# Fitting a nanobody to a mixed acidic and aromatic surface

The site on this target, a bacterial aspartate ammonia-lyase, posed a problem of mixed chemistry. Its helices and loops set acidic side chains and arginines among aromatic rings, prolines and valines, so a binder had to cover nonpolar surface without stranding charges. All structures and outcomes here were computed, and remain plausible but untested predictions.

Target sequence: MANTSTTGAAGEHYVMCQLLRRGLIAALAPTGVPNADIIVTDEIGDKLCAVQVKTRLKPGSDKGWHMSVKHERIISPNIYYCFVGFETQPPGCWIMPSDVVADVLKRSHAHWLAQPGKNGQAHKENDMRRLCESYDHENFLPEFSLGWLDPYKDRWDLLEAATKE

Starting nanobody: QVQLQESGGGLVQAGGSLRLSCAASERLSRLKVVGWFRQAPGREREFLAQINLRVDYKYYAESVKDRTTISRDNAKNTVYLEMNNLNADDTGIYFCAASRFPPRLSPGTPDYWGQGTQVTVSS

Backbone model:
């Protein structure tokens, strides 16, 4: 399988392609810049938004993307995520505000910690998070089931709007 | 605590339309989802429609989607439900519901409920 570096780059370039085709000015952030993979603005340049791209080649059993505890704390009207799935043609892409992502990660992890683990052992706190298409698998968080990501599918218009505020 | 106040209920003739309002006590931008339920006499509450306020995405119950519209007015902190071609089965108490958490409203998930407004459809 491709390593995480090339997979991430593929997702970033896919998102770049989509933004440029829509007439937005977009540039890849320098390597190592926290909290942003792409900087986006309109032709006027009055307002910038930042995009973090999360990419998967396969959805896995939980149909999710890898995240970490830091993403619970990234909350800004100017920060968005693009979740890219290359398992389909065309690739799936979900554009999500950072506050929505932070909230889901907080709630899903808190719920998981509150559930008994295998053999009744308490789950241990850790830094791993997952942004999933469904959280009702294995009885984790059923209110985030079936279609909860639909409002964010292909919502490039959210980024267009963010550059005009 | 958010307060939700429904208005616009009352007596409506069969074949007519209703337009309900749900005024929120704070800016709609601080809520994530607002929706409508109804309860006919002797029945459980039934989901009708919701709007995801963060991204302006609307979702309707299959049974009413062809005659129902949900909309919002941010300046008035108000969400509206319009329903056309009413019949006697539409009689009941209509409730506004809201959540600060972005998933779809499901039975038992709203953080906040209004007190409800009665709609009665006559022939």
């Amino acid at each position: 399988m491709a390593n995480t570096s090339t997979t991430g780059a593929a997702g970033e370039h896919y998102v770049m392609c989509q933004l440029l085709r829509r007439g937005l000015i977009a540039a890849l952030a320098p390597t190592g810049v926290p909290n942003a993979d792409i900087i986006v603005t309109d032709e006027i340049g009055d307002k910038l938004c930042a995009v973090q791209v999360k990419t998967r080649l396969k959805p896995g059993s939980d149909k999710g993307w890898h995240m970490s505890v830091k993403h619970e704390r990234i909350i800004s009207p100017n920060i968005y995520y693009c979740f890219v799935g290359f398992e389909t043609q065309p690739p799936g892409c979900w554009i999500m505000p950072s506050d929505v992502v932070a909230d889901v990660l907080k709630r899903s992890h808190a719920h998981w910690l509150a559930q008994p683990g295998k053999n009744g052992q308490a789950h241990k706190e850790n830094d791993m998070r997952r942004l999933c298409e469904s959280y009702d698998h294995e009885n984790f968080l059923p209110e985030f089931s079936l279609g909860w990501l639909d409002p964010y599918k292909d919502r490039w218009d959210l980024l267009e709007a963010a550059t005009k505020e | 605590q958010v307060q939700l106040q429904e208005s616009g209920g009352g007596l409506v003739q069969a074949g007519g339309s209703l337009r309900l309002s749900c005024a929120a006590s704070e800016r709609l931008s601080r809520l994530k989802v607002v929706g409508w339920f109804r309860q006919a006499p002797g029945r459980e509450r039934e989901f009708l429609a919701q709007i995801n306020l963060r991204v302006d995405y609307k979702y309707y119950a299959e049974s009413v989607k062809d005659r129902t519209t949900i909309s919002r007015d941010n300046a008035k902190n108000t969400v509206y439900l319009e329903m056309n071609n009413l019949n006697a089965d539409d009689t009941g108490i209509y409730f506004c519901a809201a959540s600060r958490f972005p998933p779809r409203l499901s039975p038992g998930t709203p953080d906040y409920w209004g007190q409800g407004t009665q709609v009665t459809v006559s022939s």

Residues are numbered sequentially along each chain, not by an antibody scheme. The starting nanobody had no reliable modelled pose. Each mutant was made from, and compared with, the best design up to that point, called the parent.

## 1. P102G and S106T

After P102G and S106T, the binder was predicted to hold the target more tightly than the parent did. A defined pose emerged, with CDR3 Gly102 grazing target Phe144 and binder Thr106 making no lasting contact. Such sparse contacts did not explain the gain, but both substitutions were kept.

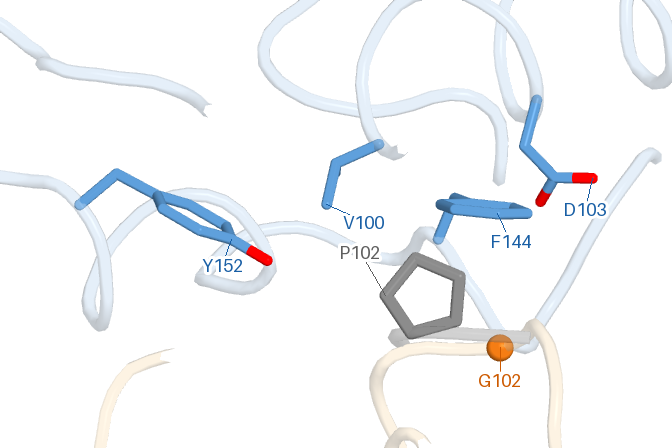
P102G near target Val100, Asp103, Phe144 and Tyr152, with the old side chain gray, the new one orange and target residues blue. Only one of the repeated predictions is pictured each time, with dashes for its possible hydrogen bonds; the text counts only contacts that most of the models share.

## 2. K32Y and V33T

The K32Y/V33T mutant performed worse than the parent in the model and was dropped. CDR1 Lys32 had formed a salt bridge with target Asp99, while binder Val33 had no steady partner. The pose became uncertain, plausibly because tyrosine could not replace the charge, though V33T may have contributed.

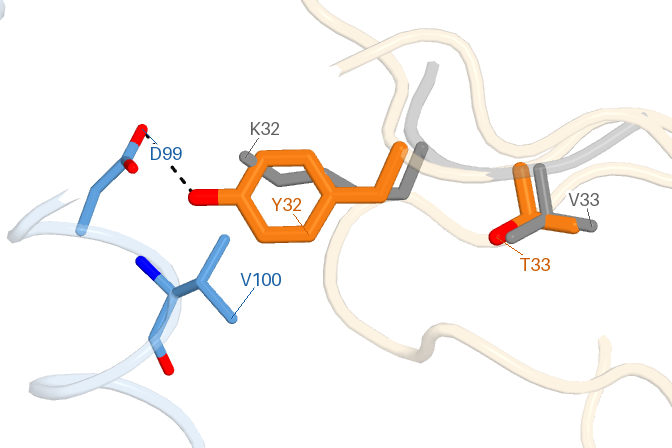
K32Y and V33T beside target Asp99 and Val100.

## 3. Y57H and F101Q

Once Y57H and F101Q were made, the predicted grip was far looser, and the parent stayed. CDR2 Tyr57 had rested on target Asp150 and Pro151, and CDR3 Phe101 on target Asp103. With both replaced by more polar residues, no dependable pose remained; their shares of the loss could not be separated.

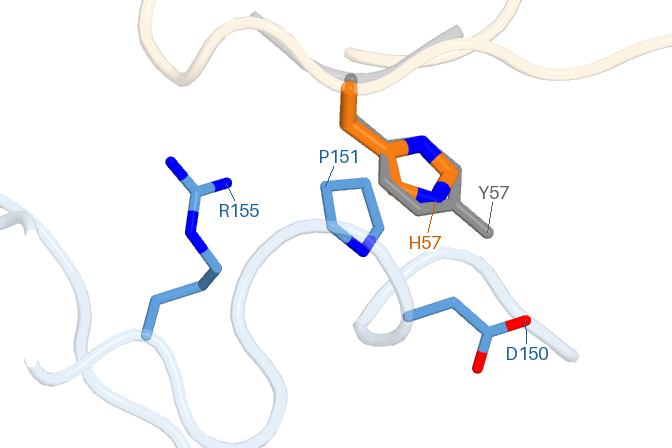
Y57H beside target Asp150, Pro151 and Arg155.

## 4. G102Y

The computed consequence of G102Y was greatly weakened binding. Binder Gly102 had only brushed target Phe144, and tyrosine left no settled pose, suggesting too little room for a large ring. Glycine was retained.

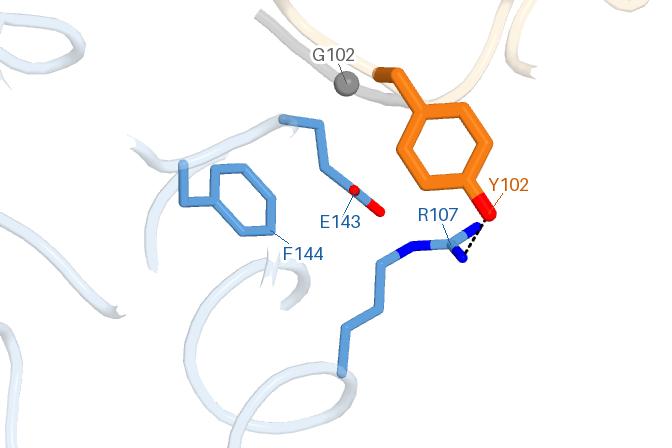
G102Y near target Arg107, Glu143 and Phe144.

## 5. R54G and R104K

The R54G/R104K mutant was predicted to bind far better and became the parent. CDR2 Arg54 had lain against target Pro97 and paired with target Asp99; glycine did neither. CDR3 Lys104 kept the arginine's hydrogen bonds to target Ser145 and the Leu146 backbone, packed against target Glu143 and Trp148, and added a backbone-to-backbone bond with Glu143.

Elsewhere, binder Tyr59 reached target Gly147 and Pro151, and the binder's Gly102 backbone bonded to target Arg107, while binder Asn52 lost its bond to target Tyr152. The slimmer lysine may have seated better against the target loop, but neither substitution was tested alone.

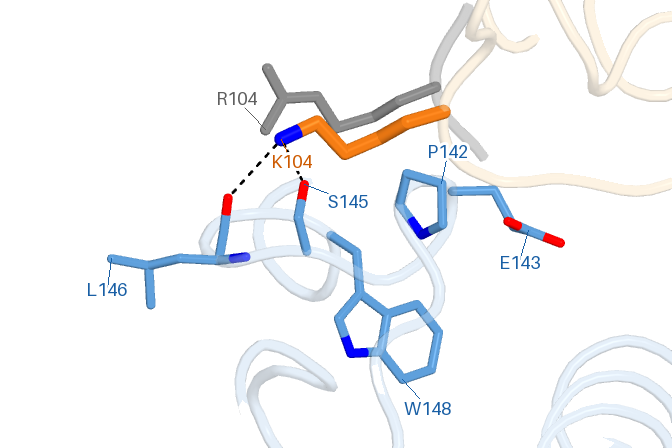
R104K beside target Glu143, Ser145, Leu146 and Trp148.

## 6. G102E and T109N

With G102E and T109N, predicted binding deteriorated sharply, and the mutant was discarded. The binder's Gly102 backbone had bonded to target Arg107, and CDR3 Thr109 had leaned on target Glu143. The pose was now unresolved. Glutamate may have crowded its position as tyrosine seemed to, although T109N could also have mattered.

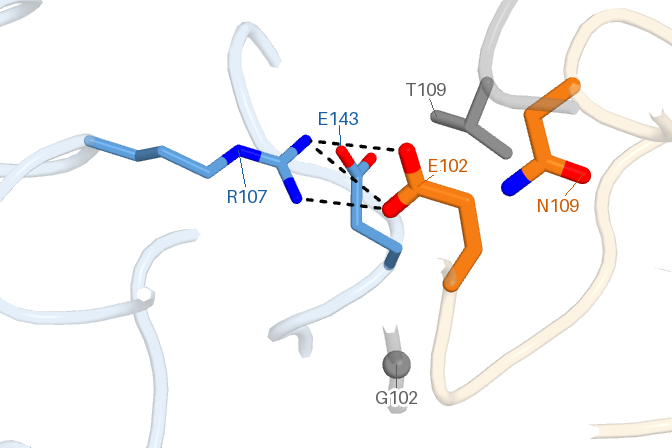
G102E and T109N near target Arg107 and Glu143.

## 7. Y59T and P103G

After Y59T and P103G, the modelled binder held on more tightly, and both were carried forward. CDR2 Thr59 gave up the tyrosine's packing on target Pro151 and its bonds to the target's Gly147 and Trp148 backbone. Binder Pro103 had pressed against target Glu143, Phe144 and Trp148; glycine merely skimmed the first two. Binder Gly102 and Thr106 also lost contacts.

In exchange, binder Lys32, Asn52 and Val55 settled onto target Val100, Pro151 and Pro97, respectively. Together, the smaller residues perhaps let CDR1 and CDR2 seat more closely.

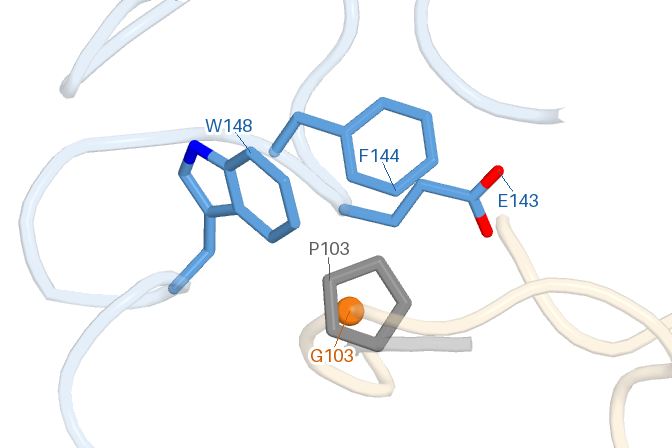
P103G beside target Glu143, Phe144 and Trp148.

## 8. Y57W and T109H

The Y57W/T109H mutant performed on par with the parent in the model and was not adopted. Binder Trp57 covered target Asp150 and Pro151 as tyrosine had, also reaching target Arg155. Binder His109 kept threonine's contacts with target Pro142 and Glu143. Both positions apparently accommodated these rings, with no net benefit.

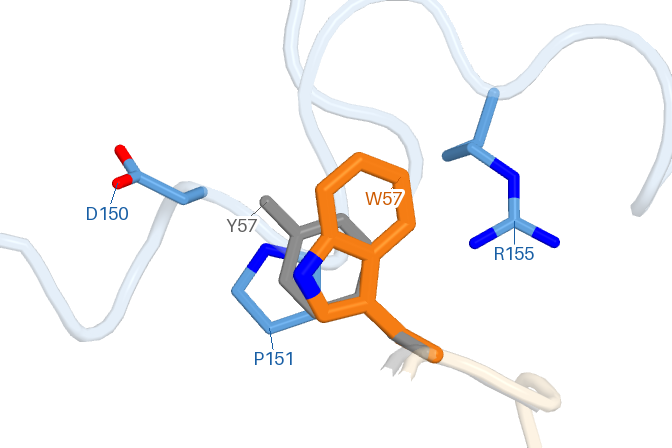
Y57W beside target Asp150, Pro151 and Arg155.

## 9. Y57G

Once Y57G was made, the computed grip loosened greatly, so tyrosine stayed. The ring's packing on target Asp150 and Pro151 shrank to faint contact with target Pro151 and Arg155, and a restored bond from binder Asn52 to target Tyr152 did not compensate. Aromatic faces stack well on proline, and this single substitution suggested that the stacking mattered.

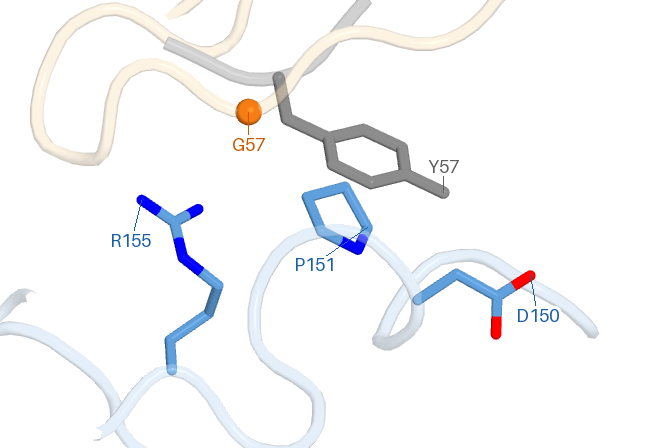
Y57G beside target Asp150, Pro151 and Arg155.

## 10. Y57R and T106S

Y57R with T106S led to much weaker predicted binding and was rejected. The binder adopted a different pose: its Arg57 left target Asp150 and Pro151 to pack against target Ile75 and bond to its backbone, while its residue 106 went from grazing target Pro142 to grazing target Ala161. Losing the aromatic ring was the likelier cause, given Y57G.

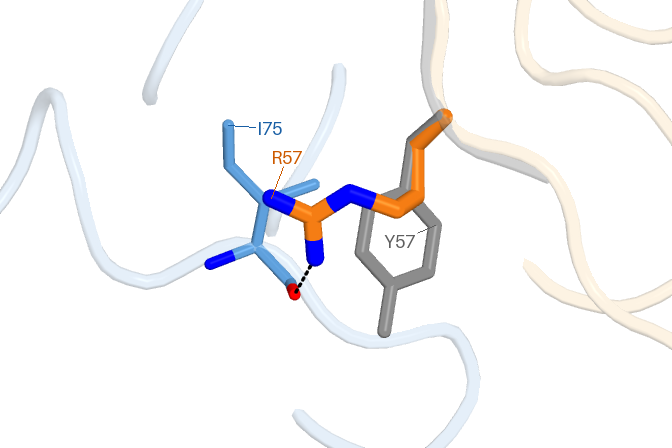
Y57R near target Ile75, with the old binder laid onto the new pose.

## 11. G103L

The G103L mutant was expected to bind far worse and was dropped. Where glycine had skimmed target Glu143 and Phe144, leucine nestled against target Phe144, Trp148 and Tyr152. That looked like a good hydrophobic match, but binder Lys32, Asn52 and Val55 lost the packing gained in mutant 7. The added bulk probably propped those loops away.

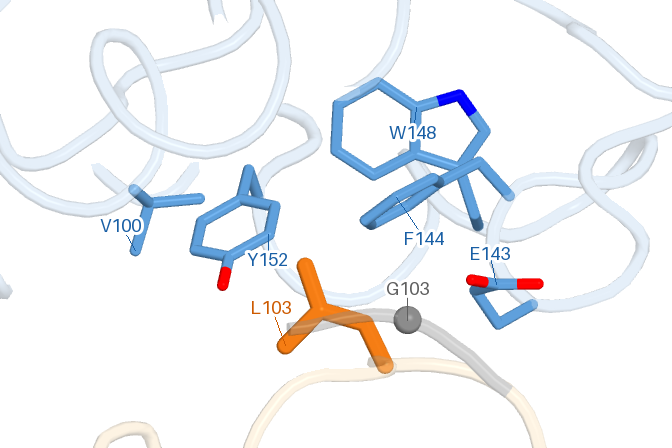
G103L among target Phe144, Trp148 and Tyr152.

## 12. G103R

For G103R, modelled binding deteriorated steeply, and glycine again stayed. The arginine packed against target Arg107, Glu143 and Phe144 and formed a salt bridge with target Asp103, but sat close to the like charge of Arg107. The same packing was lost as with leucine, pointing to bulk as the shared problem.

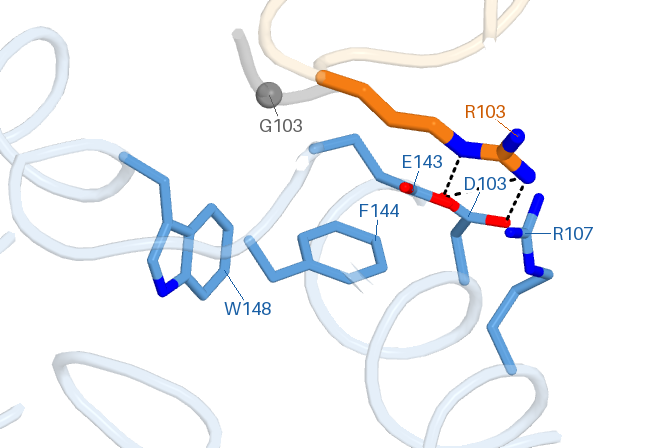
G103R near target Asp103, Arg107, Glu143 and Phe144.

## 13. G102P

After G102P, the binder was predicted to hold on about as tightly as the unchanged parent. Proline traded glycine's light touch on target Phe144 for packing on target Val100, Asp103 and Val104, while binder Lys32 lost its contact with Val100. Glycine was kept, though in this background a compact ring seemed to fit too.

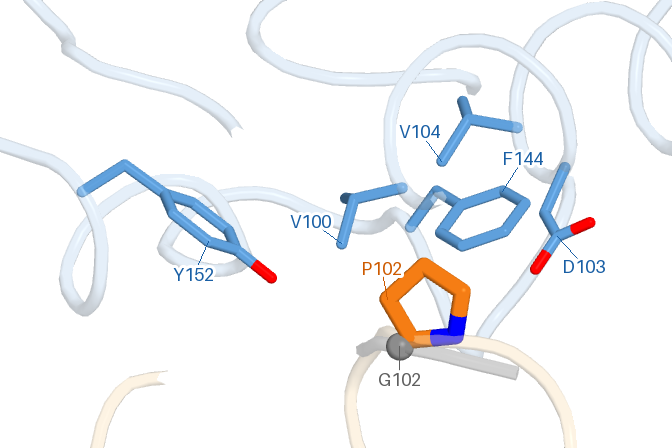
G102P against target Val100, Asp103 and Val104.

## 14. T109S

The T109S mutant matched the parent in the model and was not taken up. Serine, lacking threonine's methyl group, kept contact with target Glu143 but lost target Pro142, which binder Thr106 picked up. Binder Phe101 shifted from target Asp103 toward Glu143 and Phe144. These exchanges apparently balanced.

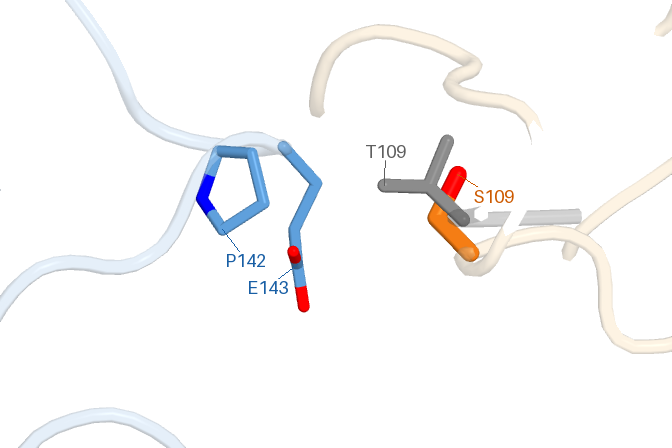
T109S beside target Pro142 and Glu143.

## 15. F101N and G103K

Once F101N and G103K were made, the predicted grip was far looser, and the parent stood. Binder Phe101 had lain across target Asp103 and Arg107, with binder Gly103 close to target Glu143 and Phe144. No reliable pose survived. Given the leucine and arginine results, lysine's bulk could have sufficed, leaving the cost of F101N unknown.

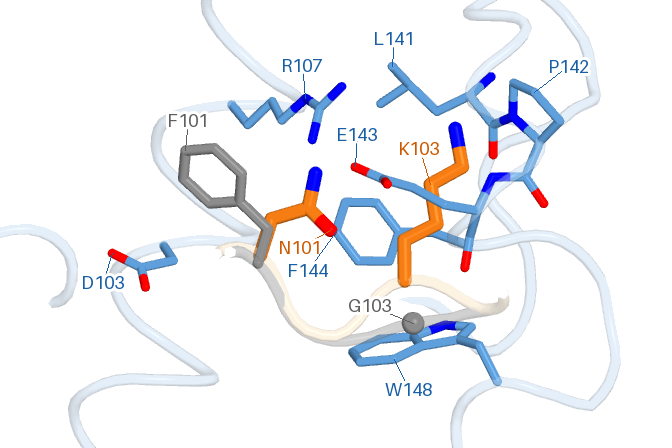
F101N and G103K near target Asp103, Arg107, Glu143 and Phe144, with the mutant laid onto the parent's pose.

## 16. G54S

The computed consequence of G54S was strengthened binding, and serine was kept. Unlike glycine, it lightly touched target Val100. Binder Lys32 gained packing on target Asp99, binder Val55 reached target Pro151, and binder Asn52 exchanged its Pro151 contact for a hydrogen bond to target Tyr152. Binder Tyr57 lost contact with target Asp150. Serine's own contact was minor, so it may have acted by adjusting CDR2.

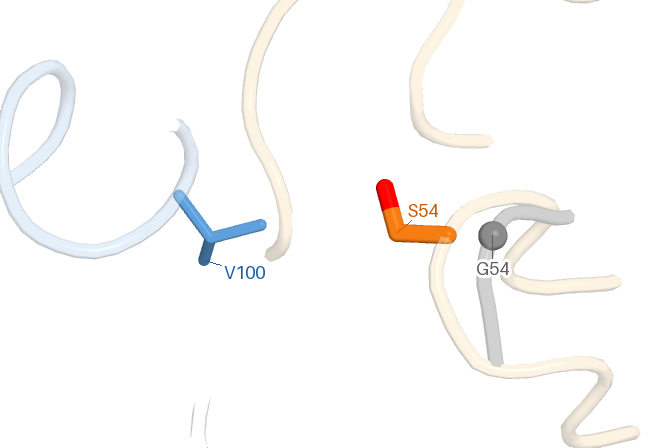
G54S beside target Val100.

## The resulting design

Mutant 16 was the best overall, with a confidently modelled interface and far better predicted binding than the start. It carried R54S, Y59T, P102G, P103G, R104K and S106T.

Final nanobody: QVQLQESGGGLVQAGGSLRLSCAASERLSRLKVVGWFRQAPGREREFLAQINLSVDYKTYAESVKDRTTISRDNAKNTVYLEMNNLNADDTGIYFCAASRFGGKLTPGTPDYWGQGTQVTVSS

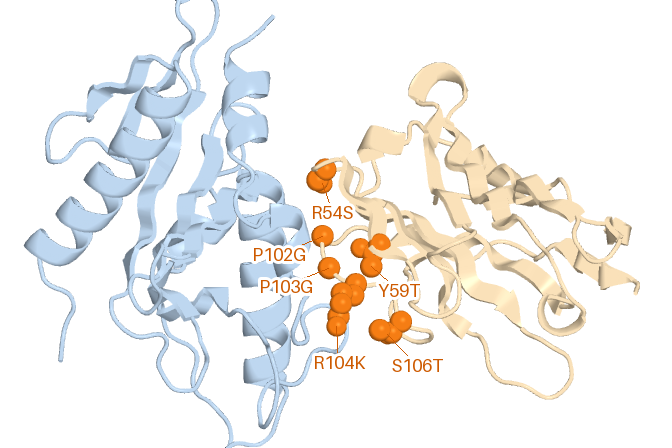
The final complex, with the target pale blue, the binder pale orange and side chains that differ from the start as orange spheres.

## What the predictions favored

On the target's acidic helix, the predictions favored binder Lys32 pairing with Asp99 and Asp103. In CDR2, they favored a large aromatic at 57 over target Pro151 and a small serine at 54. Binder Asn52 bonded to target Tyr152, while binder Val55 packed among target Pro97, Pro151, Tyr152 and Leu158 and bonded through its backbone to target Arg155.

In CDR3, the favored arrangement placed Lys104 along the target's Glu143 to Trp148 stretch, bonding to backbone and Ser145, and Phe101 against target Asp103, Arg107 and Phe144. Binder positions 32, 101 and 104 were only ever changed alongside others, so their individual worth remained inferred. Position 109 tolerated threonine, serine or histidine.

Binder position 102 suited glycine, whose backbone finally bonded to target Tyr152, or proline, and position 103 did best with glycine. The predictions argued against long or bulky side chains at either, even ones offering attractive local contacts, and against removing the large aromatic ring at 57.